Binder design against a UspA domain-containing protein

The binder covers a patch of a UspA domain-containing protein made up of a largely hydrophobic strand near the C-terminus, the helices beside it and a rim of polar and positively charged side chains. The binder itself is a 94-residue miniprotein. However plausible, the structures and binding effects described here are computed, not measured.

Target sequence: MYDAVLIPVDLSATNDLVLEKAKSLARAGETEVTLLHVIEMLDDITLDDDPEFYEELRENAEKKITDWAEKLTEAGFDVTAEVKYGESGQGQEIVATARELPADLIVMRSHVVDPDESREQVGTVSHQVALFAPCSVLLVRS

Starting binder: REALEEAAEELTDEQLAAFVEIAEAAVEILLEKGIDEEYYPEPPEDVEDIVDNGEGVKLQEGEENGILYEVYLLSRDKAAVVAGNDILIVYLNN

Modelled complex:
């Protein structure tokens, strides 16, 4: 039983499985749920180099994560949606967010979803999170 | 064809909740008994290699409420509990 669950999402349709498993571990009305998307920063392109590119990514991410948050709210969960830039890396940002909330559990996908969309494979990020998070981590495979 | 059955089984919602409680309790007991520092391995490069290749130090396997599970040591305060397709990385006590 967990009081605060952090769910990193990558905006693909495969997040439905992660959200479904997280709902099995959360209690509506009691568990606080945070959906988090960490925007992957390209190695050679900073926010200052192309702010409009990253702003578009942020706007698209906020739209999708809000849709998922509304579905969870309709199911009775207390949900907050956040989008952050992964300036120090996606795994580091996930761990930092878990520490800041704090979170009791992270539920995240462990498989690579689309190598063209990510400089860090999901496996690498989930491995970093699994080892360094200050809480338990459920890795959802498939 | 046991491999096919093992690969195909996913936990139901009730089994998932029970698995998490069983896993945390099992890891807590193992850490309370103490693990020799010689048995703290380097973690695998990919935590999923535990499931795919059997890498890591297996501490225990068991069955509770029809759920078959295996417990692997990752670090001083982290263990991986594997059941079906899911991996729970348990962070216990400081």
């Amino acid at each position: 039983m967990y009081d605060a669950v952090l769910i990193p999402v990558d905006l693909s349709a495969t997040n439905d499985l992660v959200l479904e498993k997280a709902k099995s571990l959360a209690r509506a009305g009691e568990t606080e749920v945070t959906l988090l998307h960490v925007i992957e920063m390209l190695d050679d392109i900073t926010l200052d180099d192309d702010p409009e590119f990253y702003e578009e990514l942020r706007e698209n991410a906020e739209k999708k994560i809000t849709d998922w948050a509304e579905k969870l709210t309709e199911a009775g969960f207390d949900v907050t949606a956040e989008v952050k830039y992964g300036e120090s890396g996606q795994g580091q940002e996930i761990v930092a967010t878990a520490r800041e909330l704090p979170a009791d559990l992270i539920v995240m996908r462990s498989h690579v979803v689309d190598p063209d969309e990510s400089r860090e494979q999901v496996g690498t990020v989930s491995h970093q999170v699994a080892l360094f998070a200050p809480c338990s981590v459920l890795l959802v495979r498939s | 064809r046991e491999a096919l059955e093992e690969a195909a089984e996913e936990l139901t919602d009730e089994q998932l909740a029970a698995f998490v409680e069983i896993a945390e309790a099992a890891v807590e007991i193992l850490l309370e008994k103490g693990i020799d520092e010689e048995y703290y391995p380097e973690p695998p490069e990919d935590v999923e290699d535990i499931v795919d290749n059997g890498e890591g130090v297996k501490l225990q396997e068991g069955e509770e409420n029809g759920i078959l599970y295996e417990v692997y040591l990752l670090s001083r305060d982290k263990a991986a509990v594997v059941a079906g397709n899911d991996i729970l990385i348990v962070y216990l006590n400081n």

Each candidate is made from the current lead, initially the starting binder, and compared with it. All mutations are in the binder.

1. Can the E24M, P43V, V47L, N85Q variant out-bind the starting binder? Prediction: No, it falls far short. In the lead, Glu24 hydrogen-bonds to target Tyr2, Pro43 and Val47 rest against target Leu131 and His127, and Asn85 grazes the target's C-terminus. The variant has no reliable bound structure, and no single mutation can be blamed.

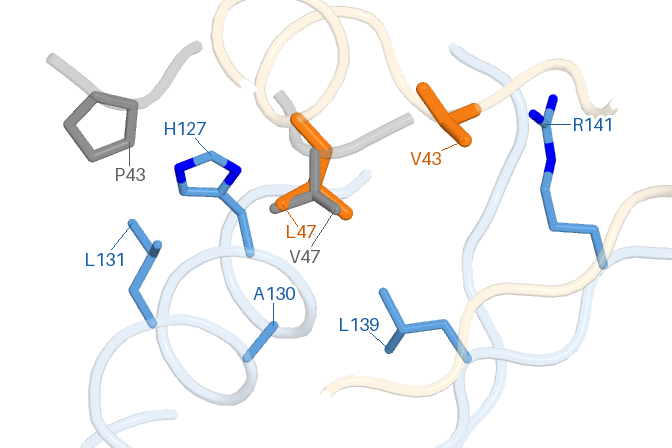
V47L and P43V near target His127, Ala130 and Leu131, with old side chains gray, new ones orange and target residues blue. Only one of the repeated predictions is pictured each time, with dashes for its possible hydrogen bonds; the text follows the consensus of the predictions, so the two can differ.

2. Does D13N tend to improve or spoil binding? Prediction: It tends to improve it. This helix 2 residue loses its hydrogen bond to target Ser24 but stays against it, which does not explain the gain. The candidate becomes the current lead.

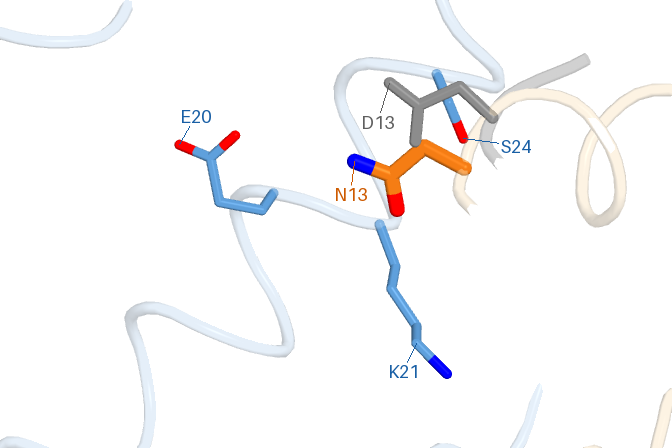
D13N beside target Glu20, Lys21 and Ser24.

3. Does V51F help or harm binding? Prediction: It harms it greatly. Val51, in helix 3, leans on target Arg141. With phenylalanine there, this binder cannot be placed with confidence, so the cause is unclear.

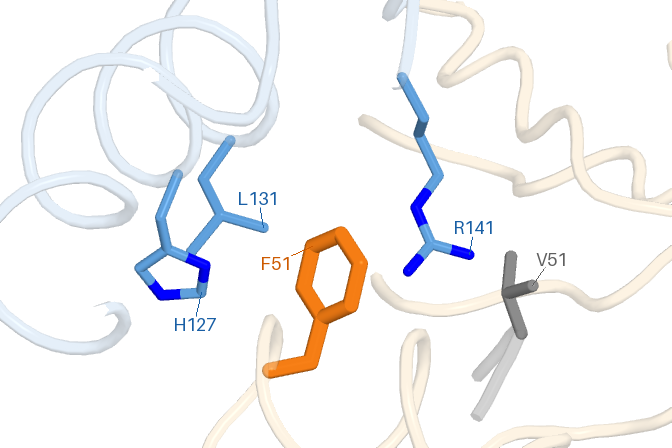
V51F, overlaid on the earlier design's pose, near target His127, Leu131 and Arg141.

4. Can N13Y, V20I, E48L and I89Y together beat the current lead? Prediction: No, they fall far short. In the lead, Asn13 meets target Ser24, Val20 meets target Tyr2 and Leu25, and Ile89 lies against target Ala130 and Val137. Leucine cannot reproduce Glu48's hydrogen bond to target Ser110 or its salt bridge to Arg141, but without a dependable complex the effects cannot be separated.

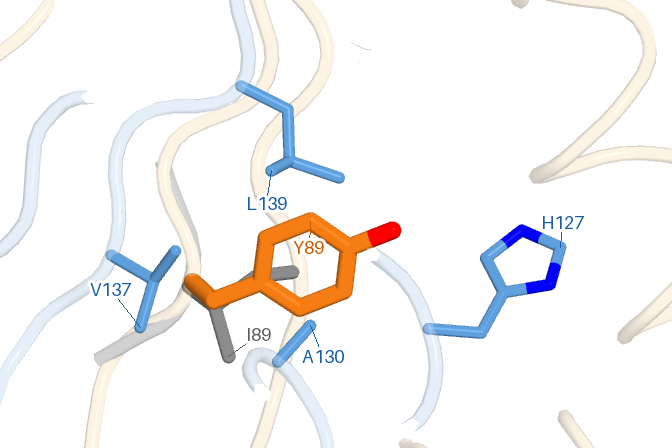
I89Y among target Ala130, Val137 and Leu139.

5. Is L74H likely to improve or spoil binding? Prediction: It spoils it badly. Leu74, in strand 2, touches target Leu131, and the variant finds no convincing binding position. A polar ring probably suits this hydrophobic spot poorly.

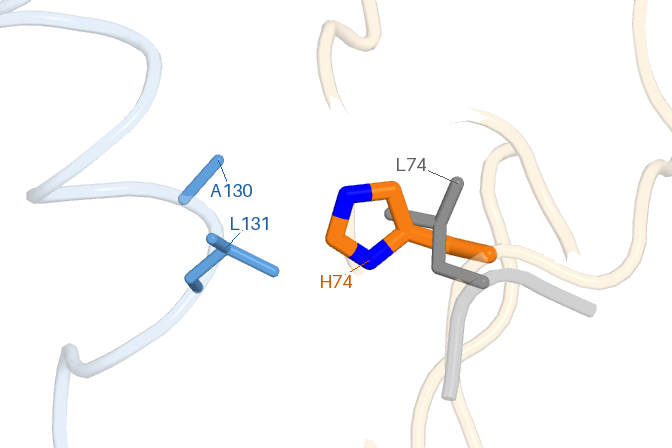
L74H beside target Ala130 and Leu131.

6. Do E10Y, V47Y, D77Y and L88M help or harm? Prediction: They harm binding severely. The lead's loop residues Glu10 and Asp77 are peripheral, whereas Val47 sits against target His127 and Ala130, and Leu88 against target Leu138. Disturbing those closer contacts may be the problem, though there is no trustworthy complex to check.

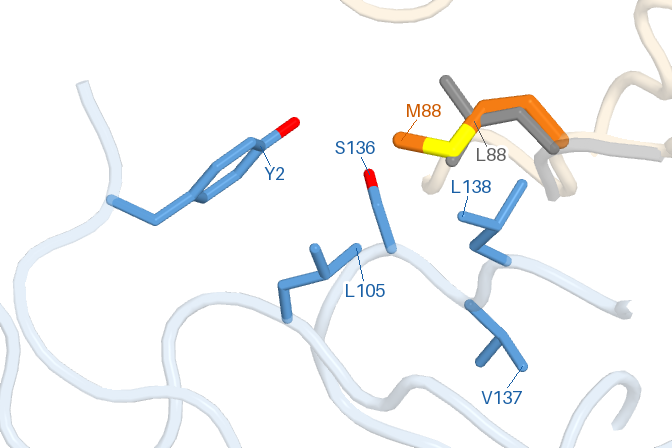
L88M near target Tyr2, Ser136 and Leu138.

7. Can a candidate with E24F, E45K, K78T and Y91F out-bind the current lead? Prediction: No, it trails by a wide margin. Its placement is uncertain. In the lead, Glu45 bonds to target His127 through its backbone and Tyr91 makes little contact. Likelier costs are the side-chain hydrogen bonds from Glu24 to target Tyr2 and from Lys78 to the backbone of target Ala130 and Ala133.

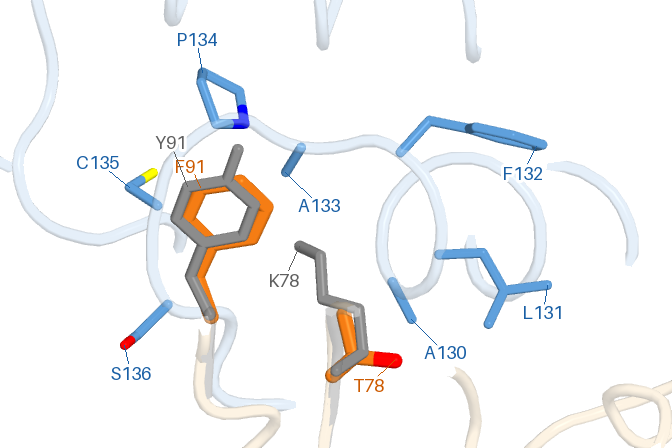
K78T and Y91F along target residues Ala130 to Ser136.

8. Do V20F, E48V, D86F and L88I tend to improve or spoil binding? Prediction: They spoil it badly. The set removes the charges that pair Glu48 with target Arg141 and Asp86 with target Lys21, and reshapes side chains facing target Tyr2, Leu25 and Leu138. No clear binding mode emerges to show which matters most.

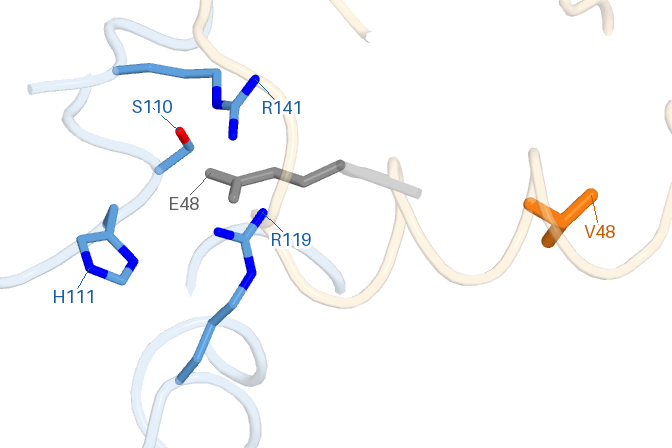
E48V, overlaid on the earlier design's pose, near target Ser110, His111 and Arg141.

9. Does Y91P help or harm? Prediction: It helps greatly. Tyr91, in strand 4, only skims target residues Ala133 to Ser136, whereas proline nestles against Cys135 and Ser136. Its compact, rigid ring probably fits better where this target loop becomes a strand. The gain comes despite lost contacts from binder Lys78, Ile87 and Ile89 to target Ala130, Leu139 and Val137, respectively. Pro91 is carried forward.

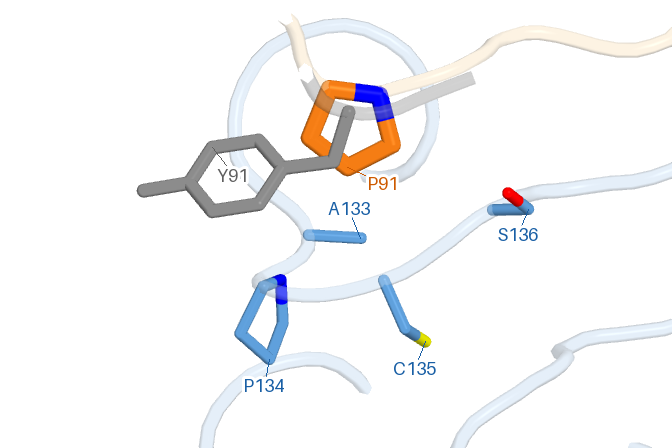
Y91P beside target Pro134, Cys135 and Ser136.

10. Can the E48Y variant out-bind the current lead? Prediction: No, it ties. Glu48, in helix 3, hydrogen-bonds to target Ser110 and forms a salt bridge with Arg141. Tyrosine instead lies against target Ser110, Leu139 and Arg141 and bonds to the Leu139 backbone. The trade appears even, and Glu48 stays.

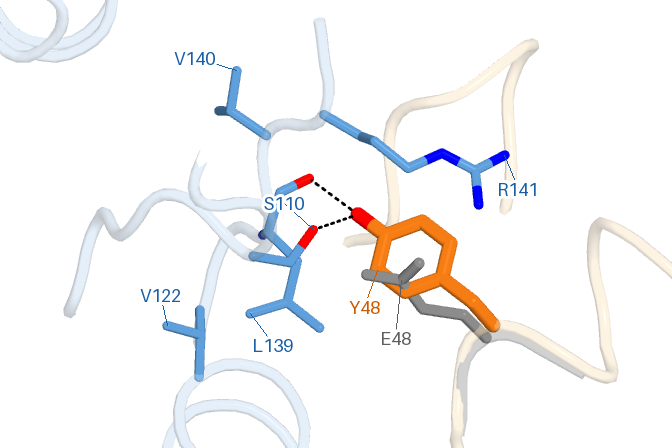
E48Y among target Ser110, Leu139 and Arg141.

11. Are L16Y, V51L, K78H and L88A likely to improve or spoil binding? Prediction: They spoil it badly. Tyr16 loses leucine's contact with target Leu25, and Ala88 no longer reaches target Ser136 or Leu138. Leu51 still meets target Arg141, and His78 bonds to the target backbone. Thinner hydrophobic packing is a plausible cause, although binder Asp86 also loses its salt bridge.

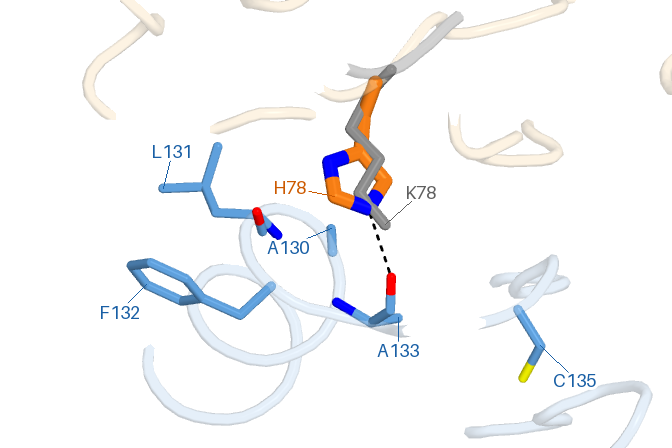
K78H near target Leu131, Phe132 and Ala133.

12. Does E48D help or harm? Prediction: Neither, really. The shorter acid keeps the hydrogen bond to target Ser110 and the salt bridge to Arg141, suggesting that either length will serve. The lead is unchanged.

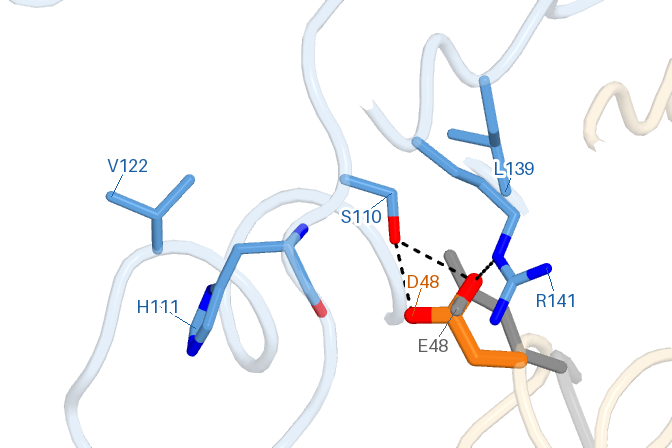
E48D beside target Ser110 and Arg141.

13. Can A17E, R76E, K78H and D86L together beat the current lead? Prediction: No, they fall short. Binder positions 17 and 76 make little or no contact before or after. His78 bonds to the backbone of target Leu131 instead of Ala133, and Leu86 trades the salt bridge with target Lys21 for packing against Leu138 and Val140. The individual effects remain unresolved.

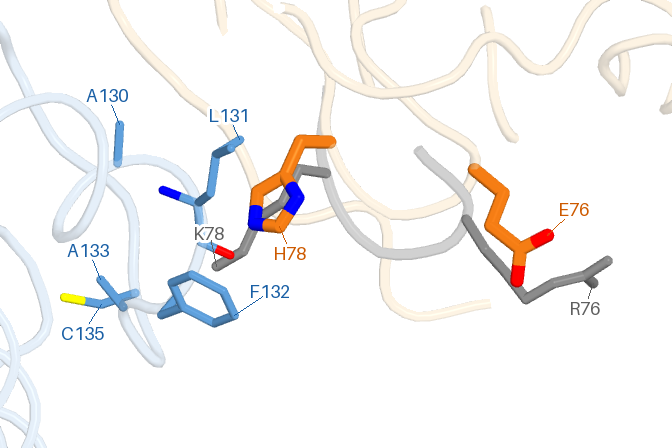
K78H and R76E with target Leu131, Phe132 and Ala133.

14. Do N13E, L30A, K78R and I89V tend to improve or spoil binding? Prediction: They tend to spoil it. Glu13 leaves target Ser24 for Met1, Tyr2 and Arg27, and Arg78 adds bonds to the target backbone. Val89 keeps isoleucine's contacts, and position 30 stays off the interface. The binder shifts, however, parting Val20 from target Tyr2 and Leu25, which may outweigh the new polar contacts.

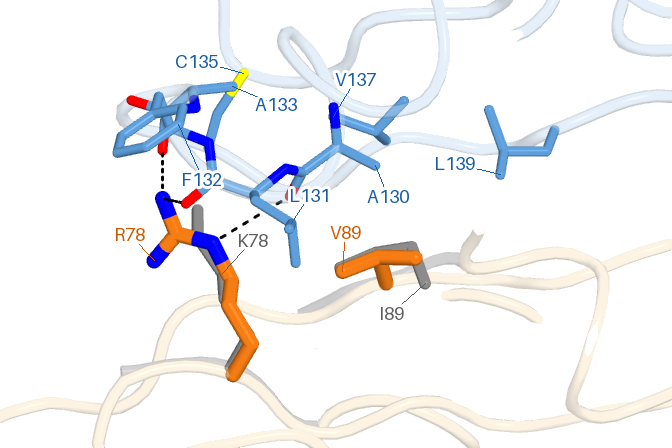
K78R and I89V near target Ala130, Leu131, Ala133 and Val137.

15. Does D46S help or harm? Prediction: Neither, really. In this lead, either residue at this loop position only brushes target His127, so little seems to be at stake. Asp46 stays.

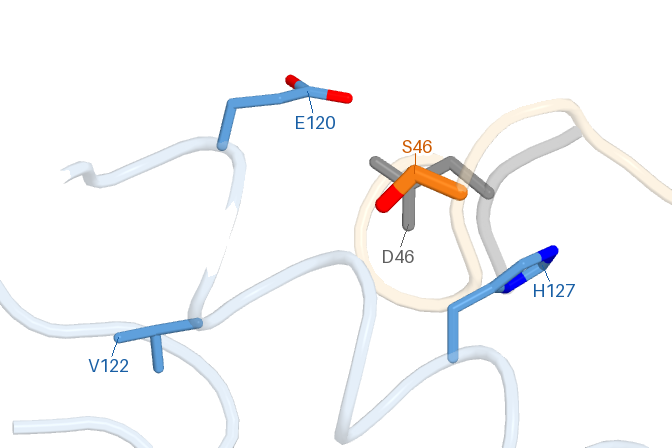
D46S near target Val122 and His127.

16. Can the N13D, E45Y, V51F, D86A variant out-bind the current lead? Prediction: Yes, it can. Asp13 takes over the salt bridge to target Lys21 from position 86. Position 45 lets go of target His127, while binder Asp46 gains a hydrogen bond to it. Target Arg141 loses its salt bridge with binder Glu48, but rests against Phe51 and gains a backbone bond to Asn85. Asp13 and Phe51 each fare worse in earlier comparisons, so their effects may depend on context. All four mutations are carried forward, with none individually credited.

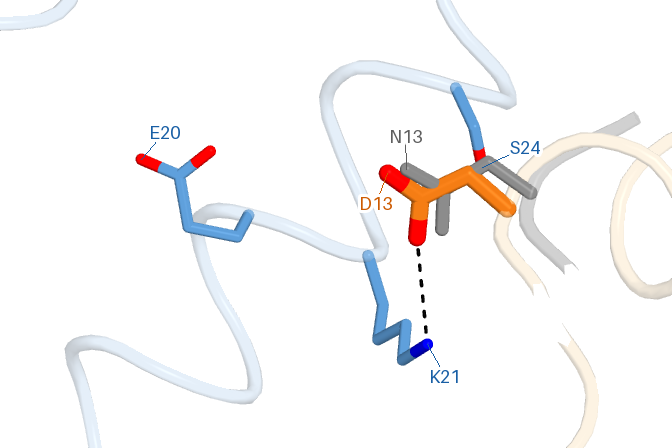
N13D beside target Glu20, Lys21 and Ser24.

17. Is L16M likely to improve or spoil binding? Prediction: It seems to do neither. This helix 2 position stays on target Leu138 and exchanges contact with Lys21 for Val140. A flexible hydrophobic chain of similar size apparently does the same job. Leu16 stays.

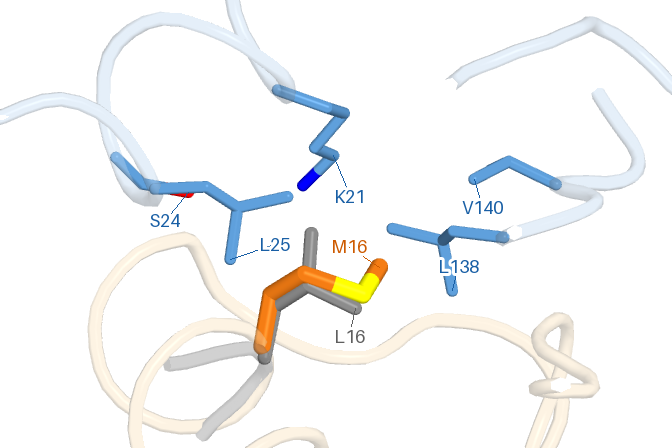
L16M among target Lys21, Leu138 and Val140.

18. Does E24I help or harm? Prediction: It harms binding. Glu24, in helix 2, hydrogen-bonds to target Tyr2 and Ser136, while isoleucine hardly reaches either. Those hydroxyl groups probably favor a polar partner. Binder Asp46 also loses its bond to target His127.

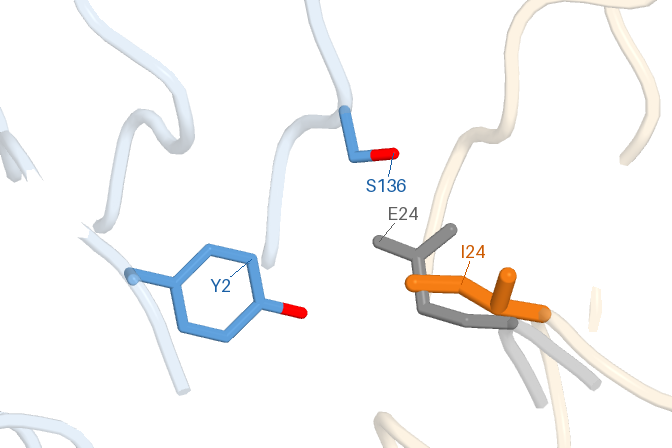
E24I beside target Tyr2 and Ser136.

19. Can L16A, F19L, E21Q and E24A together beat the current lead? Prediction: No, they fall far short. Binder positions 19 and 21 remain marginal. Ala16 gives up packing against target Lys21 and Leu138, Ala24 loses the bonds to target Tyr2 and Ser136, and binder Val20 slips off Leu138. The two truncations are the likeliest cause, though neither is tested alone.

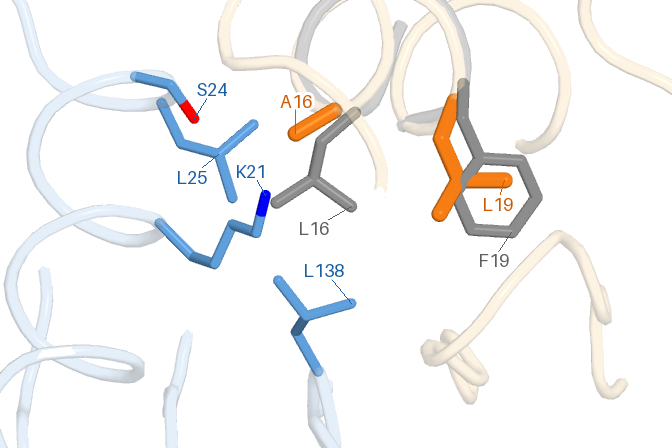
L16A and F19L near target Lys21, Leu25 and Leu138.

The best design is candidate 16, predicted to bind far better than the start. With position 13 back to aspartate, its net mutations are E45Y, V51F, D86A and Y91P.

Final binder: REALEEAAEELTDEQLAAFVEIAEAAVEILLEKGIDEEYYPEPPYDVEDIFDNGEGVKLQEGEENGILYEVYLLSRDKAAVVAGNAILIVPLNN

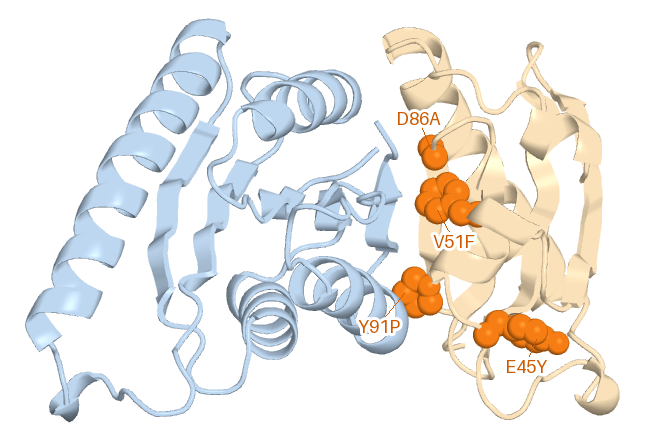
The final complex, with the target pale blue, the binder pale orange and side chains that differ from the start as orange spheres.

The predictions favor a binder that pairs with the target's C-terminal strand, here through backbone bonds from binder Asn85, Ile87 and Ile89 to target Arg141, Leu139 and Val137. Proline at binder position 91, against target Cys135 and Ser136, gives the clearest single gain. Medium-sized hydrophobic side chains are favored over target Leu25 and Leu138: leucine or methionine at 16, with Val20 and Leu88 alongside. Leucine is also preferred to histidine at 74.

Around the rim, the favored design offers Glu24 to target Tyr2 and Ser136, Lys78 to the backbone of target Ala133, and acids to target Lys21 and Arg141. Binder position 48 tolerates glutamate, aspartate or tyrosine, all able to hydrogen-bond, while phenylalanine at 51 succeeds only alongside other mutations. The predictions discourage a nonpolar residue at 24 and, on the weaker evidence of combined mutations, shrinking Leu16 or Leu88 to alanine or replacing Lys78.